Engineer: How does a nanobody cover exposed aromatic rings while accommodating the acidic side chains among them? That is the problem at this site on a DUF4313 domain-containing protein from Ruminococcus gnavus.

Target: MTNRRILDYNWEYGTEKIMIHVGKYESGGLYIGMLCEIDGNLEFFSDLTKNIPGYELAYNEAYITYDFRKSNLAFIERYKLGVLKPAYARSGFCTYPMVAFDLKRLAELDPEGTKQFAQQVGIELG

Starting nanobody: QVQLQESGGGLVQAGGSLRLSCAASGNISGISQMGWYRQAPGKEREFVAGINRSGIPIYADSVKGRFTISRDNAKNTVYLQMNSLKPEDTAVYYCAVVYFDNENGLIRKEYWGQGTQVTVSS

Here is the predicted structure of the unmutated complex.
Amino acid sequence: MTNRRILDYNWEYGTEKIMIHVGKYESGGLYIGMLCEIDGNLEFFSDLTKNIPGYELAYNEAYITYDFRKSNLAFIERYKLGVLKPAYARSGFCTYPMVAFDLKRLAELDPEGTKQFAQQVGIELG
Amino acid sequence: QVQLQESGGGLVQAGGSLRLSCAASGNISGISQMGWYRQAPGKEREFVAGINRSGIPIYADSVKGRFTISRDNAKNTVYLQMNSLKPEDTAVYYCAVVYFDNENGLIRKEYWGQGTQVTVSS
Repeated sequence: MTNRRILDYNWEYGTEKIMIHVGKYESGGLYIGMLCEIDGNLEFFSDLTKNIPGYELAYNEAYITYDFRKSNLAFIERYKLGVLKPAYARSGFCTYPMVAFDLKRLAELDPEGTKQFAQQVGIELG
Repeated sequence: QVQLQESGGGLVQAGGSLRLSCAASGNISGISQMGWYRQAPGKEREFVAGINRSGIPIYADSVKGRFTISRDNAKNTVYLQMNSLKPEDTAVYYCAVVYFDNENGLIRKEYWGQGTQVTVSS
């Protein structure tokens, strides 16, 4: 059972019903992933963010994974999850855009995950 | 902790096939996605394929239609069937799992195998 909101994720294979999953990486940075429901169970669908070591990030900032990047950026814009920043990480042949996420918006979509993240990084959501 | 053991790599001619296996052991209850990444010399490690506990796969565009991922949950083992191999597929292939630590909140972790070499000659 979850109080996450169900959202539409559009990609080249059509539209999937997903819920965002707010958490953190072991290093402490913001993690956002996507879950789907299969036969009453929550299952991993895909990551939205990517952990790239060697860059300093604010508590609400994260790089966006290269895989399915166009779909991921469109999803972030559609649901107003955050603002694309002019900062990038480079790794190999890829440039990873940074998004500054809106934690109050994330709390509307994954209330418990966002609350736990905020508590762990010492941020009050008001 | 999760330990991952890969097998099945080797040398193959272009157009050929290989099947990789990866068995997970240890504290496996938090394993969510099992999958494969690859790294060619001088390049970043890149995603190849992943599969969740329900058997739903995701593929990188470069391998779609040629590679098939599957998973045996009873054995905690993931397989990658690689067909129509190209020289561009030459890399060290790493098994990886996405793990969520429920004891300490919603912490996303990942564990990696040691890698297995795949070499595709023309």

Analyst: Rings favor nonpolar packing, while acids need polar partners or water. All structures and binding effects here are computed, not measured. Numbering is sequential along each chain, with no antibody scheme.

Engineer: What about S54G in CDR2 with I107T in CDR3?

Analyst: S54 touches target I38 and hydrogen-bonds to E43; I107 lies against target K24 and E26. The pair is a predicted gain and becomes the running best. G54 hardly contacts the target, while T107 hydrogen-bonds to K24 and still meets E26. Either change could be responsible.

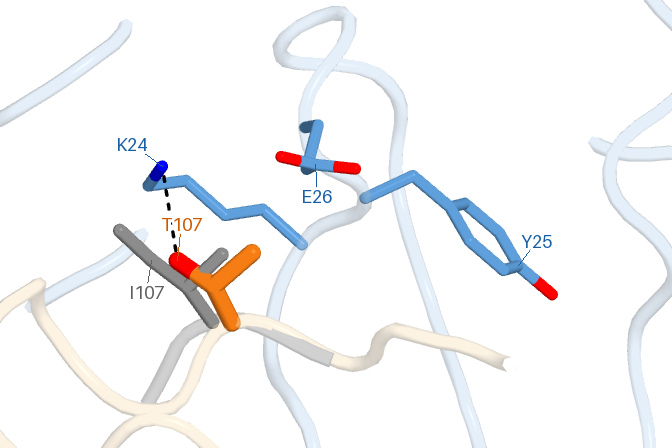
I107T beside target K24, Y25 and E26, with the old side chain gray, the new one orange and target residues blue. Only one of the repeated predictions is pictured each time, with dashes for its possible hydrogen bonds; the description keeps to bonds found in a majority of the models.

Engineer: And G54T?

Analyst: G54 only grazes target I38 and E43. Threonine is expected to reduce affinity, so glycine stays. T54 meets E43 and binder N104 gains a hydrogen bond to target Q120, but binder N52 and I56 lose their links to target F44's backbone and I38, respectively. A side chain here may displace its neighbors.

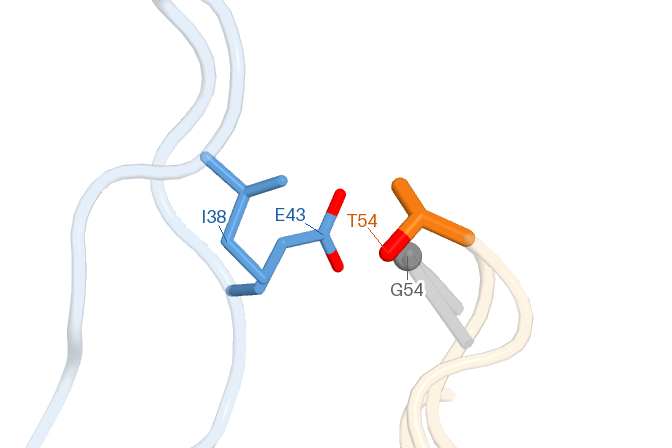
G54T beside target I38 and E43.

Engineer: How do S32R and R108Y fare?

Analyst: S32, in CDR1, brushes target F44. R108, in CDR3, pairs backbones with target K24, rests on Y25 and Y31, and forms a salt bridge with D47. This mutant is far less likely to bind, by the model, and is dropped. No reliable pose emerges; tyrosine's lack of charge may contribute.

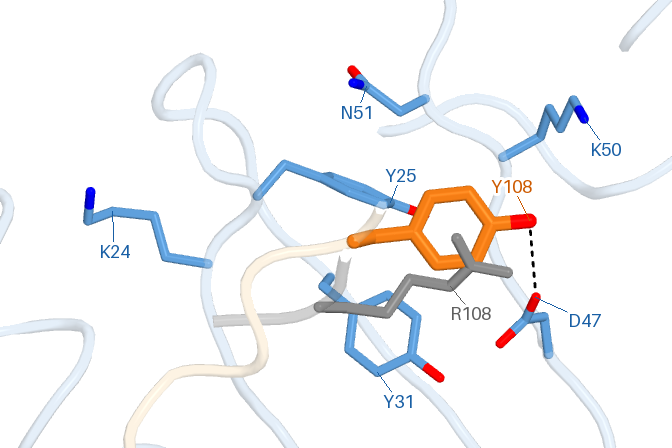
R108Y near target K24, Y25, Y31 and D47.

Engineer: What of F100L with R108E?

Analyst: F100, in CDR3, sits among target H21, Y31 and F44, while R108 pairs with target D47. The predicted loss is large, and neither change is kept. The complex cannot be placed confidently. Glutamate could repel D47, and leucine may fill the aromatic patch poorly.

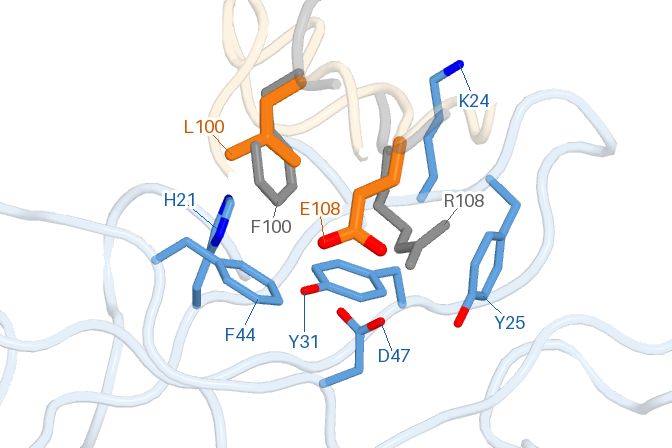
R108E and F100L, overlaid on the earlier pose, near target H21, Y31, F44 and D47.

Engineer: And T107Y with R108K?

Analyst: T107 contacts target K24 and E26, beside R108's hold on Y25, Y31 and D47. The mutant is expected to be a much weaker binder and is discarded. Its pose is uncertain too. Positive charge alone may not replace arginine's flat guanidinium group, though the tyrosine could also be responsible.

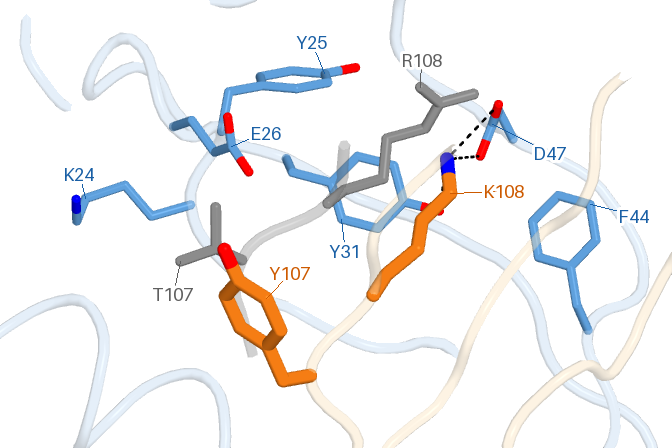
R108K and T107Y near target K24, Y25, E26, Y31 and D47.

Engineer: What does I56L do?

Analyst: I56, in CDR2, leans on target I38. This change is expected to enhance affinity and joins the running best. L56 reaches target F45 instead, suggesting that branching farther from the backbone suits packing against that ring.

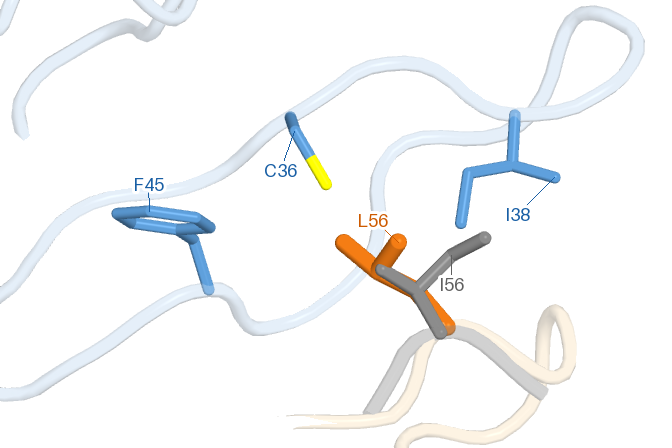
I56L beside target C36, I38 and F45.

Engineer: How about S32N with D101E?

Analyst: S32 skims target F44, and D101 in CDR3 has no lasting target contact. Together the changes are predicted to be helpful, and both carry forward. Neither new side chain adds contact, but binder I31 now nestles against target L42, E43 and F44. The benefit may come indirectly, through loop shape.

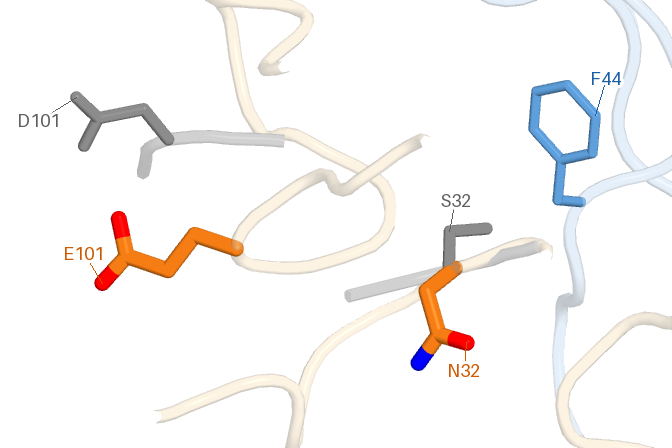
S32N and D101E with target F44.

Engineer: And N102D with L106Y, both in CDR3?

Analyst: N102 scarcely reaches target H21. L106 pairs backbones with target K24 and fits against G23, Q116, F117 and Q120. Predicted affinity is about unchanged, so the running best stands. Y106 keeps the pairing and hydrogen-bonds to Q120 and F117's backbone. Binder N32 gains contacts as I31 loses its packing, so the effects may cancel.

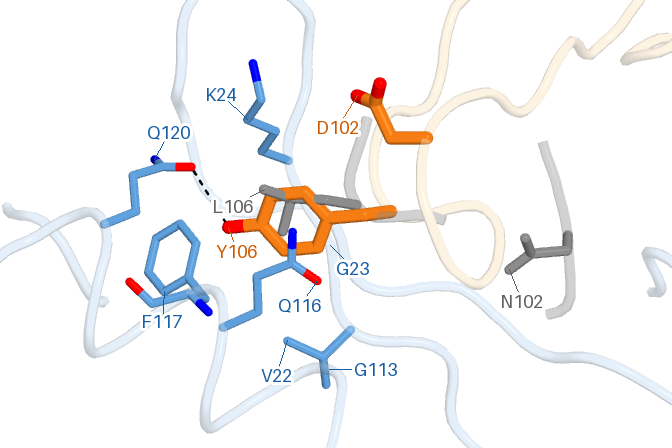
L106Y and N102D with target G23, K24, Q116, F117 and Q120.

Engineer: What happens with L56I and G105H?

Analyst: L56 rests on target F45; G105, in CDR3, makes a backbone hydrogen bond to target H21. The pair is predicted to be very harmful and is set aside. I56 returns to target I38, H105 keeps the bond, and binder I31 loses its packing while N32 and F47 gain contacts. Histidine might strain the loop, but the two changes are not separated here.

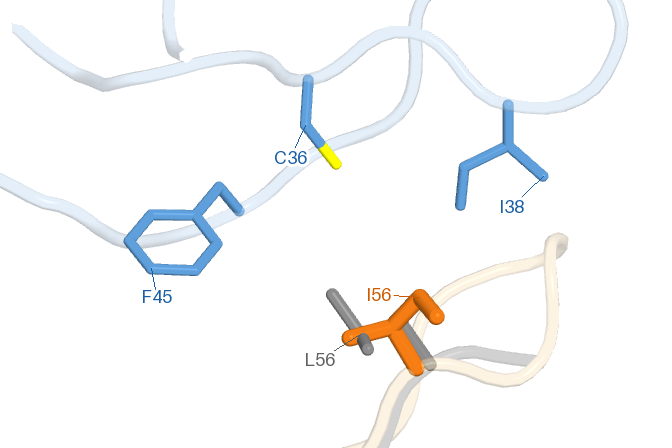
L56I beside target C36, I38 and F45.

Engineer: And R53S?

Analyst: R53, in CDR2, forms a salt bridge with target E43. Serine is predicted to be harmless but no improvement, so arginine stays. S53 and the binder's G54 backbone both hydrogen-bond to E43, plausibly compensating for the bridge.

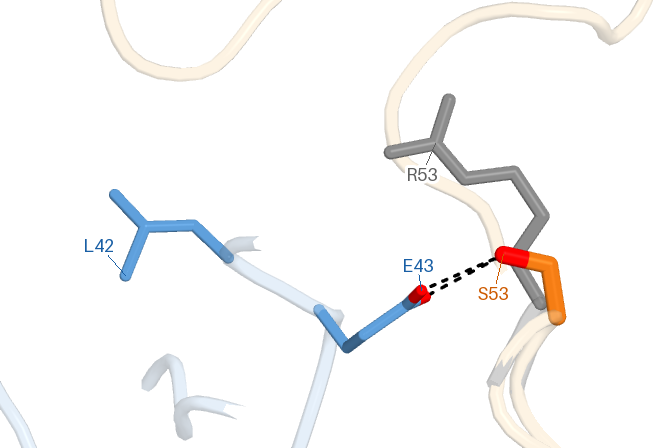
R53S beside target L42 and E43.

Engineer: What about K109N?

Analyst: K109, in CDR3, lies against target E26. The mutant is less likely to bind, by the model, and lysine is retained. N109 hydrogen-bonds to E26, and binder I31's packing gives way to N32 contacts. That shift, or losing positive charge beside an acid, may explain it.

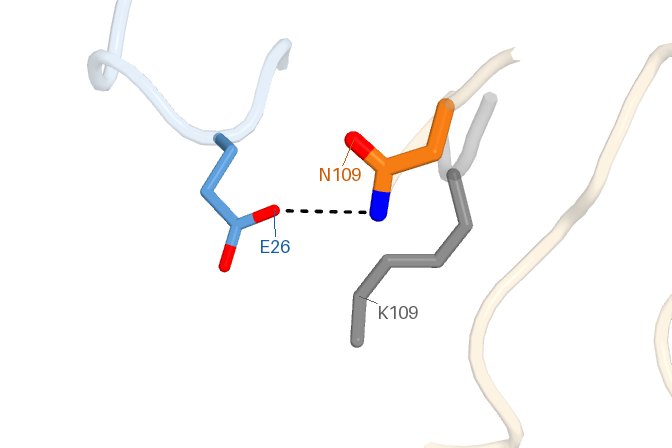
K109N beside target E26.

Engineer: How does L56I fare with Y59F?

Analyst: L56 touches target F45, and its CDR2 neighbor Y59 makes a backbone hydrogen bond to target Y13. The pair is predicted to be neutral and is not adopted. I56 shifts to target I38, F59 grazes target F68, and binder K64 replaces D61 in bonding to Y13. This hints that G105H drove the earlier large loss, unless Y59F compensates here.

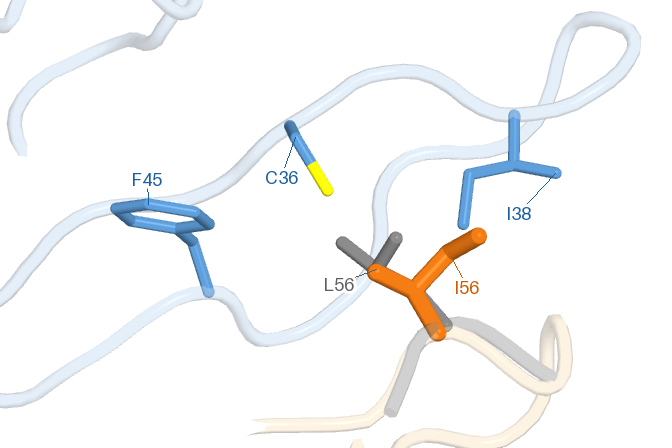
L56I near target C36, I38 and F45.

Engineer: And G54L with N102T?

Analyst: G54 sits at the fringe of target I38 and E43, and N102 at that of target H21. A predicted loss leaves the running best in place. L54 meets I38, T102 finds no steady partner, and binder K109 leaves target E26. As with threonine, bulk at 54 may be unwelcome, though N102T could contribute.

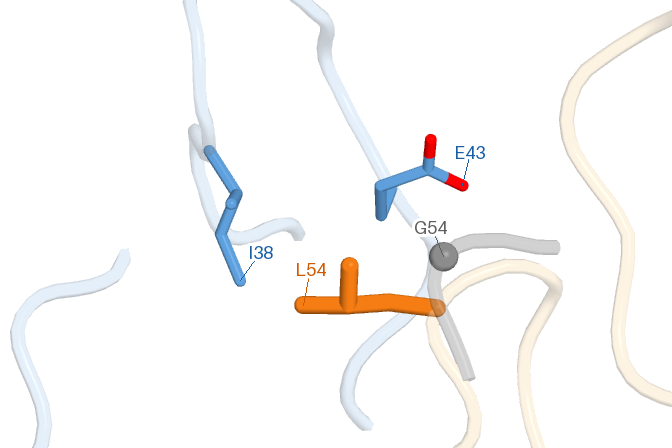
G54L beside target I38 and E43.

Engineer: What of Q33P with F100M?

Analyst: Q33, in CDR1, touches target F44; F100 touches target H21, Y31 and F44. These changes are expected to reduce affinity sharply and are dropped. Both new residues keep those partners, so their contacts do not explain it. Binder I31 loses target L42 and E43, perhaps because proline reshapes CDR1, and methionine may substitute poorly for a ring.

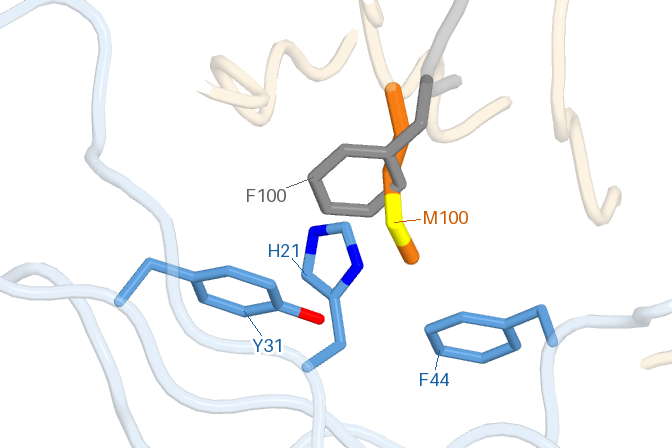
F100M among target H21, Y31 and F44.

Engineer: And G54D with R108H?

Analyst: G54 lies just off target I38 and E43, while R108 engages target K24, Y25, Y31 and D47. By the model, this mutant is much less likely to bind, and it is not kept. No dependable pose results. Aspartate may repel E43, and the shorter, mostly neutral histidine would probably lose the salt bridge.

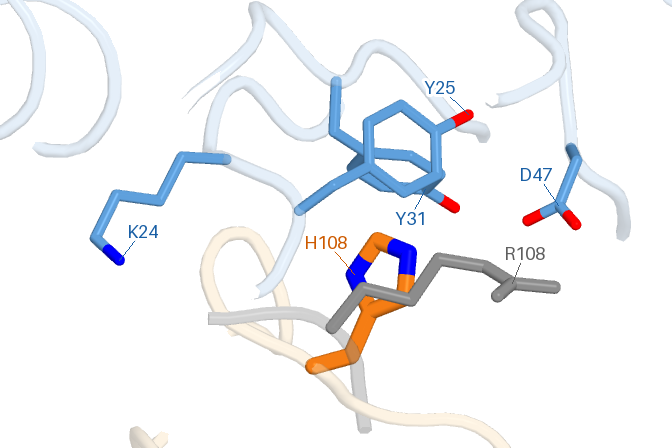
R108H, overlaid on the earlier pose, near target K24, Y25, Y31 and D47.

Engineer: Which design is best overall?

Analyst: The one carrying S32N, S54G, I56L, D101E and I107T. It has a confidently modelled interface and is expected to be a far stronger binder than the start.

Its sequence: QVQLQESGGGLVQAGGSLRLSCAASGNISGINQMGWYRQAPGKEREFVAGINRGGLPIYADSVKGRFTISRDNAKNTVYLQMNSLKPEDTAVYYCAVVYFENENGLTRKEYWGQGTQVTVSS

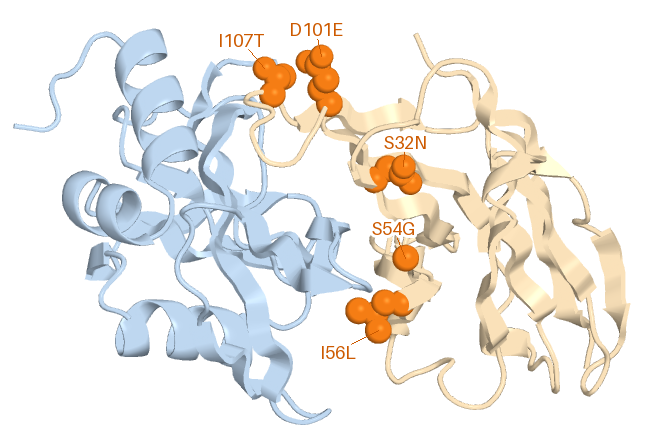
The final complex, with the target pale blue, the binder pale orange and side chains that differ from the start as orange spheres.

Engineer: So what does this target want?

Analyst: In CDR3, the predictions favor backbone pairing of 106 and 108 with target K24, arginine at 108 for D47 and the nearby tyrosines, phenylalanine at 100 among the target's rings, and lysine at 109 beside E26. Elsewhere they favor nonpolar packing, with binder I31 on target L42 and F44, and binder L56 and I58 on target F45. Position 53 accepts arginine or serine opposite target E43, and 106 appears to tolerate tyrosine.

They argue against bulk at 54, probably also at 105, and possibly against proline at 33. Every replacement of R108 or F100 comes with a large predicted loss, although always alongside another change.